User: An isoleucine at the end of a helix stands out in this site on UPF0201 protein ANME2D_01094, from Archaea. How does the starting minibinder, 71 residues long, meet it?

Target: MNITVRISALIYPTEVEERVRTAITNLFPIELHLQDFGVPRLYSEGNLESLRKLHMLLREVRILDTARSVLLAGIRGSTTQFSLNKQVAFIGGVNFPAVEESLGSIYVDISAESKEDLLKIIDWLAPQTIDGKPIEEIEL

Starting binder: NKEEKEEKKLKALKKIFKKYVKASEKEQKKLWKPLISLIVKLLNHGSKKTQKEVEKILKKMEEELAKKRKQ

Backbone model:
Amino acid sequence: MNITVRISALIYPTEVEERVRTAITNLFPIELHLQDFGVPRLYSEGNLESLRKLHMLLREVRILDTARSVLLAGIRGSTTQFSLNKQVAFIGGVNFPAVEESLGSIYVDISAESKEDLLKIIDWLAPQTIDGKPIEEIEL
Amino acid sequence: NKEEKEEKKLKALKKIFKKYVKASEKEQKKLWKPLISLIVKLLNHGSKKTQKEVEKILKKMEEELAKKRKQ
Repeated sequence: MNITVRISALIYPTEVEERVRTAITNLFPIELHLQDFGVPRLYSEGNLESLRKLHMLLREVRILDTARSVLLAGIRGSTTQFSLNKQVAFIGGVNFPAVEESLGSIYVDISAESKEDLLKIIDWLAPQTIDGKPIEEIEL
Repeated sequence: NKEEKEEKKLKALKKIFKKYVKASEKEQKKLWKPLISLIVKLLNHGSKKTQKEVEKILKKMEEELAKKRKQ
């Protein structure tokens, strides 16, 4: 399955770049590139392998119901977009912020070749649950 | 009631946070899951006042952990 995962976060003047890198790599073990067009920004593009740690963490933190809701709500065509809390990510956790954070978030864009493929990715990441447990785990 | 349960969770978070930042890496792995669970619950379901308290704790934790990594 061909997907593109785009990950980014701004680095505000009161933040330390290495800590923002740590927050991102705790969730997405991927090479990050610094872009500075006035406001420094960490950015990367990845694939399905980039999502495997998030897949594990969503289960470990037991946040599958929330993750599914956020991923479905973020759908635009064959893409879904969502945000992750930087501060929680720094300690290796996963939280979907309800309101915009003052120092921004980790922004994630998952783009598939079709909406059908996107829905399969969402079902893989955050399947439907009963009492927080997946009804069915699919493999990709 | 809801306010009493929320306050108990916040007190528990403060205790775990203090242990976590001082703990070895091995002990941090054991404390990590209850710590994250409390943080996420309070950020998602807590009052605005509690959410601000959790954000302050996260900021303090970040600074304490960064000091240990320098050493």

Expert: Every structure and outcome here comes from computation, and none from measurement. The isoleucine is the target's I91. The binder rests against it with I36 from helix 2 and M61 from helix 3, while W32 hydrogen-bonds to its backbone. Helix 3 also reaches the target's Q87, F90 and R19. Each mutant is made from, and compared with, the incumbent, the best design so far.

User: Binder N44, on helix 2, grazes the target's N95 and F96. What does N44A do?

Expert: It is predicted to impair binding greatly. Alanine makes no lasting contact, and the binder's E55 loses its backbone hydrogen bond to target Q87, although L58 gains target I91. The amide may suit this partly polar edge, but such light contacts hardly explain so large a loss.

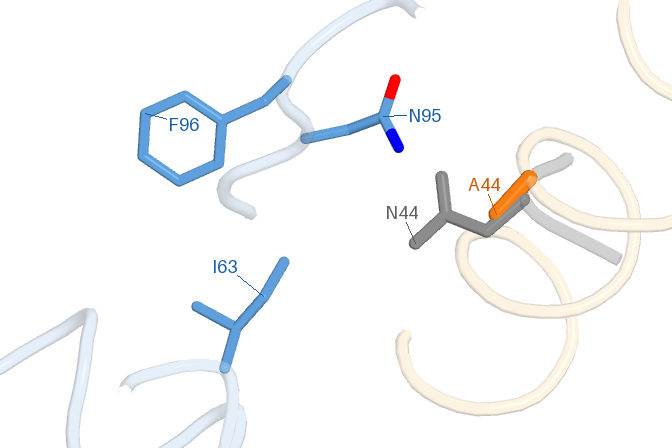
N44A beside target I63, N95 and F96, with the old side chain gray, the new one orange and target residues blue. In every panel, a dashed line is a polar contact in that particular model; only those that persist from model to model count as bonds in the text.

User: What about E62D, E63W and A66V on helix 3? E62 lies against target F90 and forms a salt bridge with R19, which the other two only brush.

Expert: Together they are predicted to impair binding severely. The mutant has no reliable placement on the target. A shorter acid and two bulkier neighbours may fit poorly around R19, but no single mutation can be blamed.

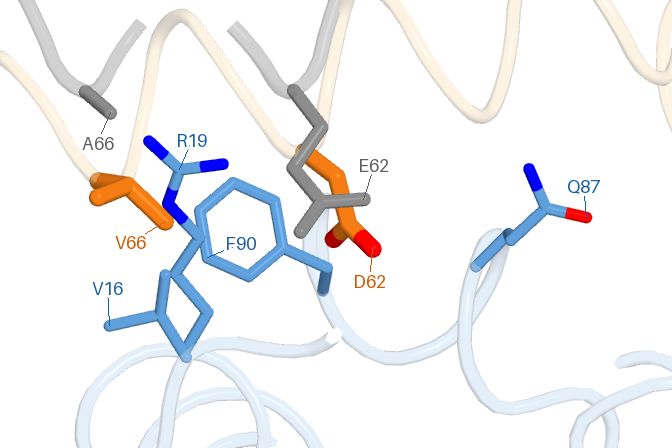
E62D and A66V, overlaid on the earlier pose, with target V16, R19, Q87 and F90.

User: Binder S37, on helix 2, has no steady partner. How does S37R fare?

Expert: It is predicted to improve binding, and this mutant becomes the incumbent. Arginine hydrogen-bonds to the backbone of target E60 and lies along V61 and R62. Its reach probably outweighs the cost of approaching another positive charge at R62. Binder V40 also gains target I63, and L58 gains V88 and I91, while the W32 contact with target E60 and the E55 bond to target Q87 disappear.

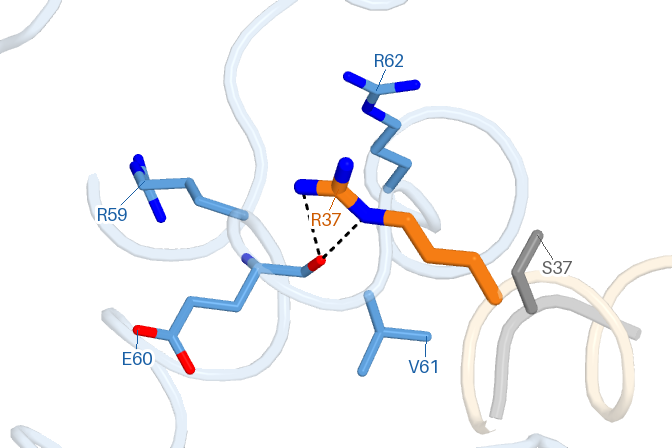
S37R with target R59, E60, V61 and R62.

User: And L43F, where the helix 2 leucine skims target V88 and N95?

Expert: That mutation is predicted to impair binding sharply. Phenylalanine does settle against V88, so the contacts leave the loss unexplained. Perhaps the rigid ring is awkward to accommodate here.

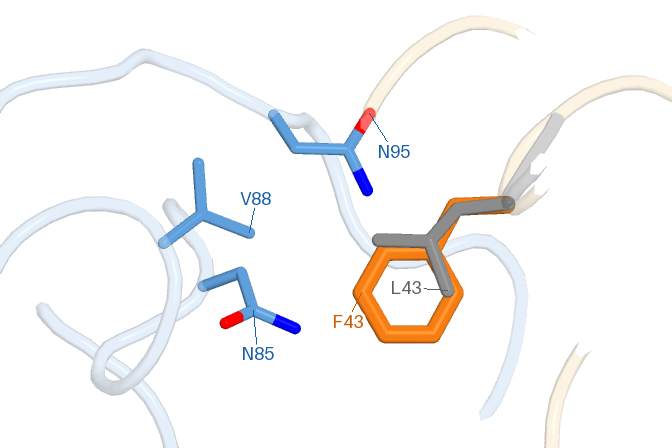
L43F with target N85, V88 and N95.

User: Binder E63 now forms a salt bridge with target R19. What happens with E63D?

Expert: Predicted binding is about the same, so the incumbent stays. Aspartate keeps the bridge, suggesting that either length of acid can reach the flexible arginine.

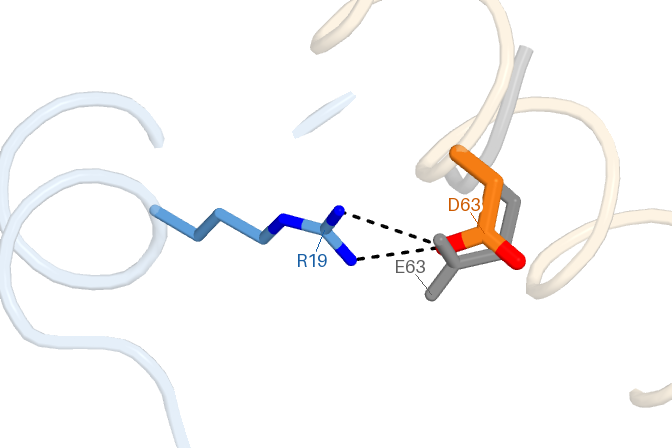
E63D with target R19.

User: Take W32S, K33R and I36W on helix 2. W32 bonds to the target's I91 backbone and covers G92, K33 brushes E60, and I36 sits against V61, I91 and G93.

Expert: The combination is predicted to impair binding greatly, and no dependable pose emerges. Tryptophan may be too large for the space isoleucine fills, while serine is probably too short to reach the I91 backbone. Their effects cannot be separated from each other or from K33R.

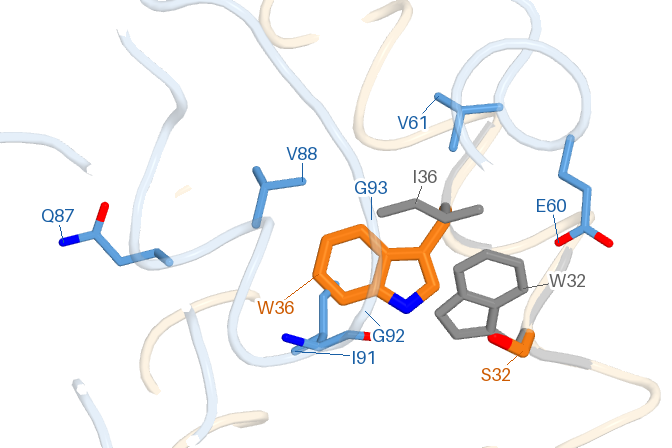
I36W and W32S, overlaid on the earlier pose, with target E60, V61, I91, G92 and G93.

User: How about L43I, E63V and R69E? L43 skims target V88 and N95, E63 pairs with R19, and R69, late in helix 3, touches and hydrogen-bonds to target T22.

Expert: These are predicted to impair binding. I43 stays peripheral, V63 loses contact, and E69 only grazes target T22 and F90. Binder E62 also trades R19 for a hydrogen bond to target Q87. Losing both salt bridges and the T22 bond is a plausible cause.

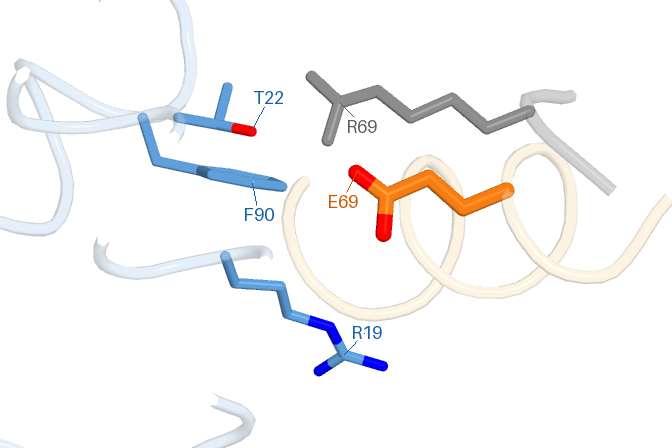
R69E with target R19, T22 and F90.

User: Binder K41, on helix 2, makes no consistent target contact. What of K41H?

Expert: It leaves predicted binding essentially unchanged and is not kept. Histidine finds no partner either, presumably because the position lies outside the interface.

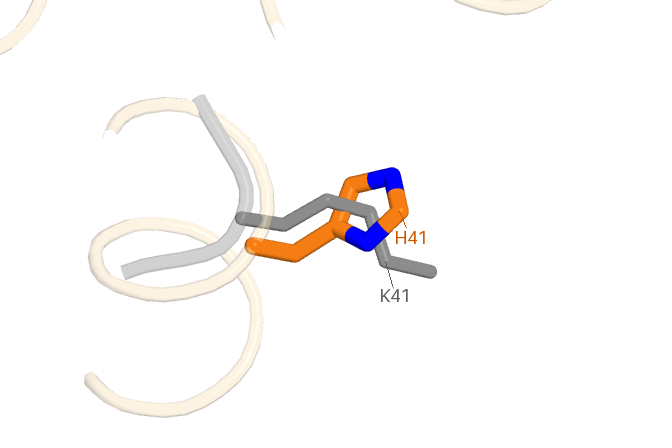
K41H, with no target residue near enough to draw.

User: Consider L43M, L58T and L65V. L43 lightly meets target V88 and N95. On helix 3, L58 rests on target V88 and I91, and L65 on F90 and I91.

Expert: This set is predicted to impair binding. M43 gains contact and a backbone hydrogen bond with N95, and T58 adds target Q87, but V65 no longer reaches I91. Other contacts rearrange, with binder I36 losing target G93. Smaller side chains, one of them polar, may cover the hydrophobic patch less well despite the added contacts.

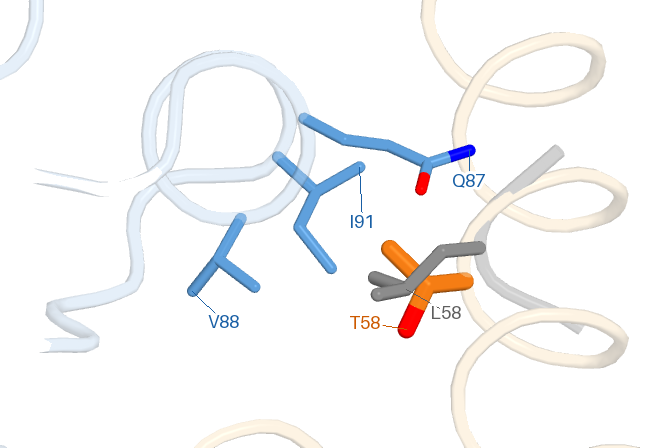
L58T with target Q87, V88 and I91.

User: What if L43M, beside target V88 and N95, comes with E63A and R69P, which replace the partners of target R19 and T22?

Expert: The mutations are predicted to impair binding. M43 leans on V88, but binder L58 loses that contact, and neither A63 nor P69 holds the target. The missing polar interactions may be responsible, and proline could also fray the end of the helix.

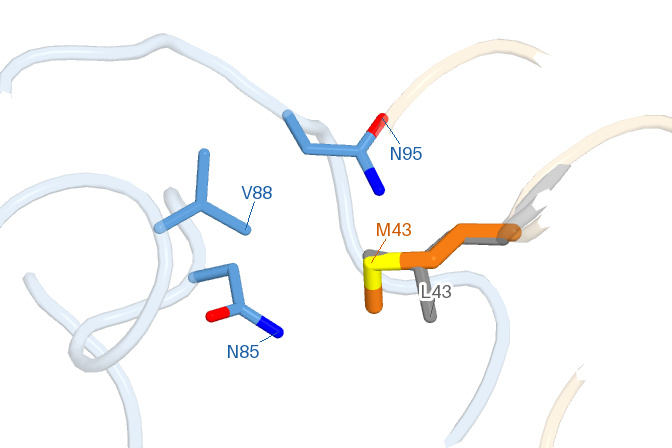
L43M with target N85, V88 and N95.

User: Binder W32 bonds to the target's I91 backbone and covers G92. What does W32H do?

Expert: Binding is predicted to hold about level, and the incumbent stands. Histidine keeps the hydrogen bond, which may matter more than ring size. Binder K33 gains a salt bridge with target E60, while I36, V40 and L65 lose contact with target V61, I63 and F90, respectively.

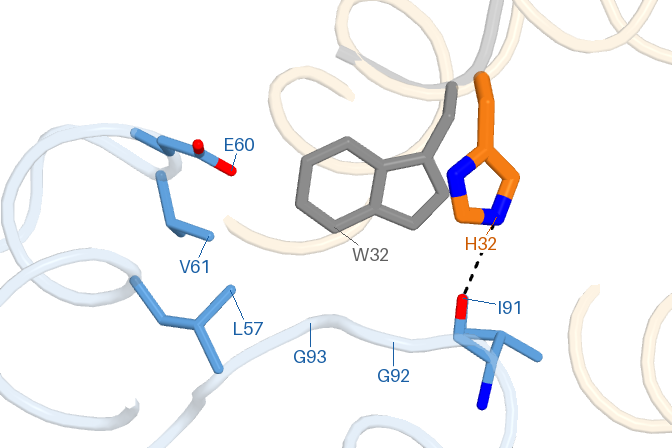
W32H with target L57, E60, V61, I91, G92 and G93.

User: And W32H, K33L and K41H together? W32 holds the target's I91 backbone, K33 brushes target E60, and K41 has no partner.

Expert: They are predicted to improve binding, and all three pass into the new incumbent. H32 keeps the backbone bond, L33 rests against E60, and binder I36 adds target G92, although E62 lets go of target R19 and L65 of F90. Leucine may suit the nonpolar stem of E60. Each histidine was neutral alone, which points to K33L or to its interplay with them.

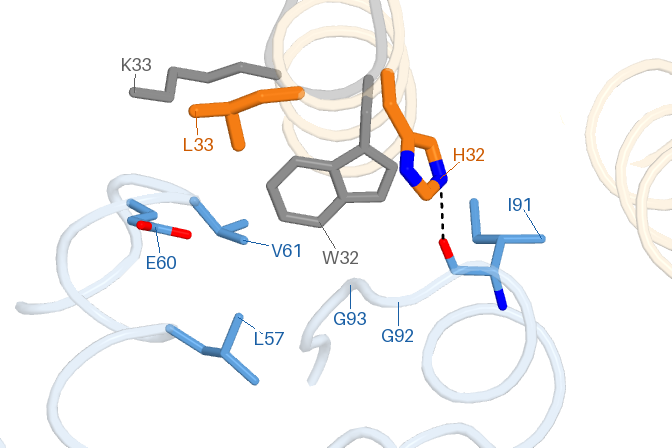
W32H and K33L with target L57, E60, V61, I91, G92 and G93.

User: What follows from I36E, R37Q and K59R? I36 sits among target V61, I91, G92 and G93, R37 spans E60 to R62, and K59, on helix 3, grazes Q87.

Expert: They are predicted to impair binding heavily. The binder adopts a different pose, with E36 hydrogen-bonding to target Y12 and the S105 backbone, Q37 on target Y107 and R59 on G38. A charge at the largely nonpolar site of I36, along with the loss of arginine, probably disfavors the original arrangement.

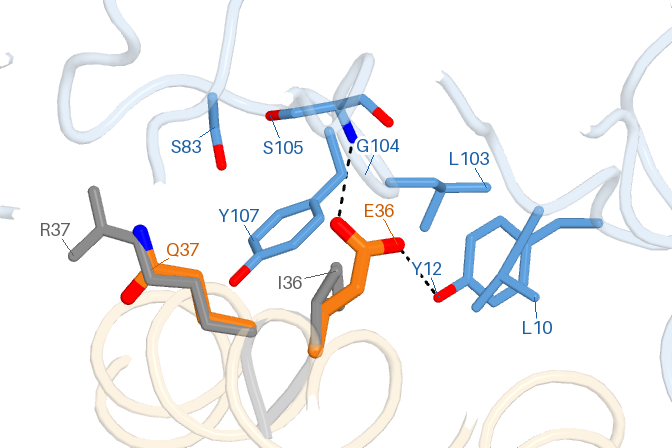
I36E and R37Q, with the old binder overlaid on the new pose, near target L10, Y12, G104, S105 and Y107.

User: Binder E55, on helix 3, currently has no stable contact. How does E55S compare?

Expert: It makes little difference to predicted binding and is left behind. Serine is likewise unengaged. Binder E62 regains its salt bridge with target R19, apparently without net benefit.

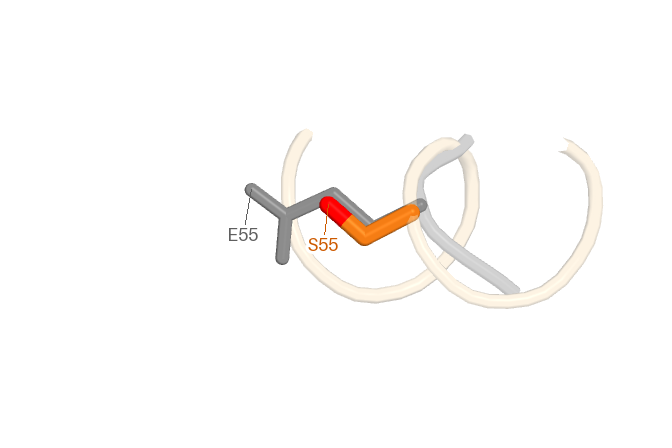
E55S, with no target residue within drawing range.

User: What about Q51R, at another helix 3 position without a target partner?

Expert: No appreciable change in binding is predicted, so Q51 stays. The new arginine does not engage the target. Binder R69 gains a salt bridge with target E18, perhaps too exposed to water to add much.

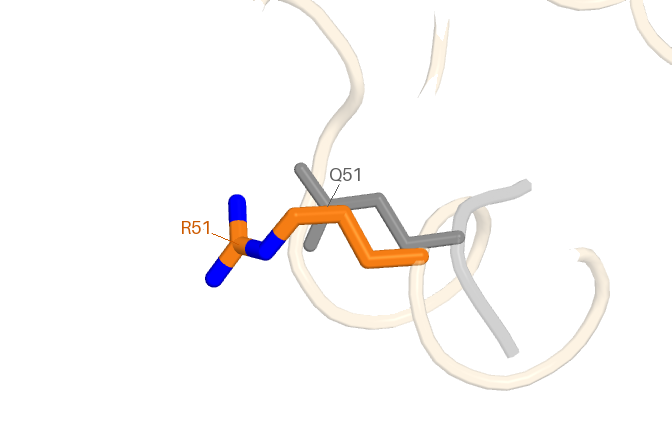
Q51R, with no target residue close enough to show.

User: Binder A66 just reaches target R19 and F90. What does A66V do alone?

Expert: The mutation is predicted to be neutral for binding, and the incumbent remains. Valine sits more fully against both residues, so there seems to be room for it but little to gain.

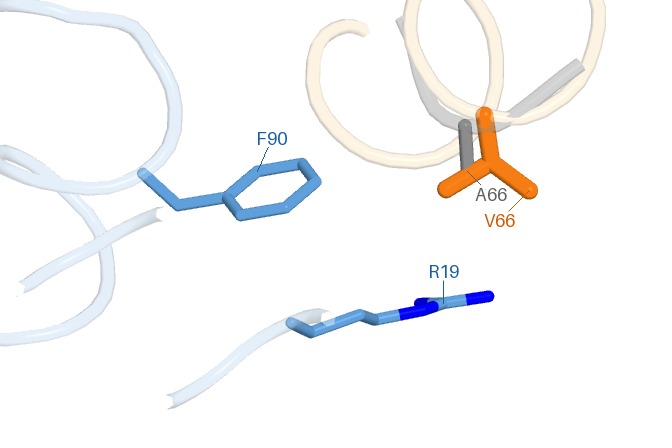
A66V with target R19 and F90.

User: How do I36N, R37E and R69T fare? I36 lies between target V61 and the stretch from I91 to G93, R37 spans target E60 to R62, and R69 rests on T22.

Expert: They are predicted to impair binding greatly. The pose shifts: N36 keeps V61 and bonds to the target's V94 backbone, E37 and T69 lose contact, and binder H32 leaves target I91 for E60. Asparagine probably replaces hydrophobic packing poorly, and glutamate cannot donate the hydrogen bond that arginine does, though neither effect is isolated.

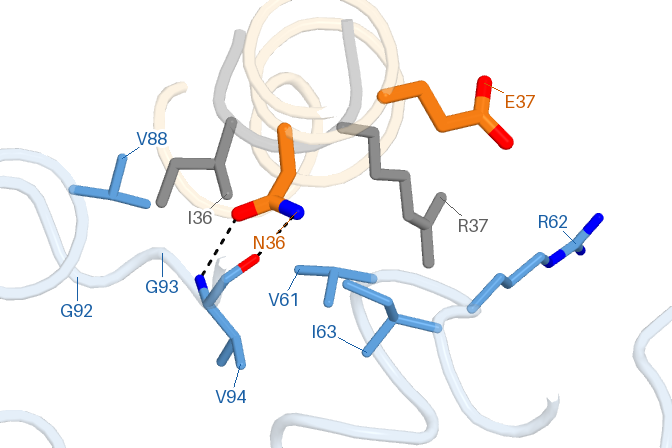
I36N and R37E with target V61, R62, I63, V88, G92, G93 and V94.

User: Which design comes out best overall?

Expert: The one carrying W32H, K33L, S37R and K41H, which together are predicted to improve binding greatly over the start, with a confidently modelled interface.

Final binder: NKEEKEEKKLKALKKIFKKYVKASEKEQKKLHLPLIRLIVHLLNHGSKKTQKEVEKILKKMEEELAKKRKQ

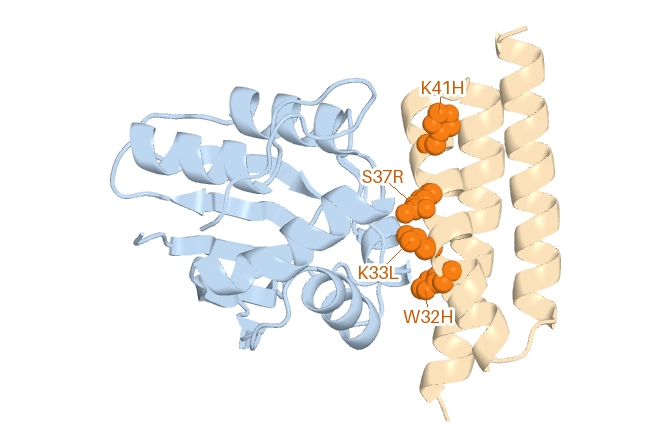
The final complex, with the target pale blue, the binder pale orange and side chains that differ from the start as orange spheres.

User: So what does this target want from a binder?

Expert: The predictions favor nonpolar side chains around target I91, supplied by binder I36, L58, M61 and L65, with V40 covering target V61 and I63. Beside these, they favor hydrogen bonds to the target's backbone, from histidine or tryptophan at binder position 32 and from arginine at 37, the clearest single gain. Leucine at 33 appears helpful in combination.

At the edges, they favor binder N44 against target N95, E62 against Q87 and F90, an acid at 63 for R19, and R69 beside T22. Binder positions 41, 51, 55 and 66 tolerate the single mutations tried.

They disfavor N44A and L43F individually. On the weaker evidence of combined mutations, they also argue against bulky or polar residues at 36, replacing R37, shrinking the leucines at 58 and 65, and removing the partners of target R19 and T22 together.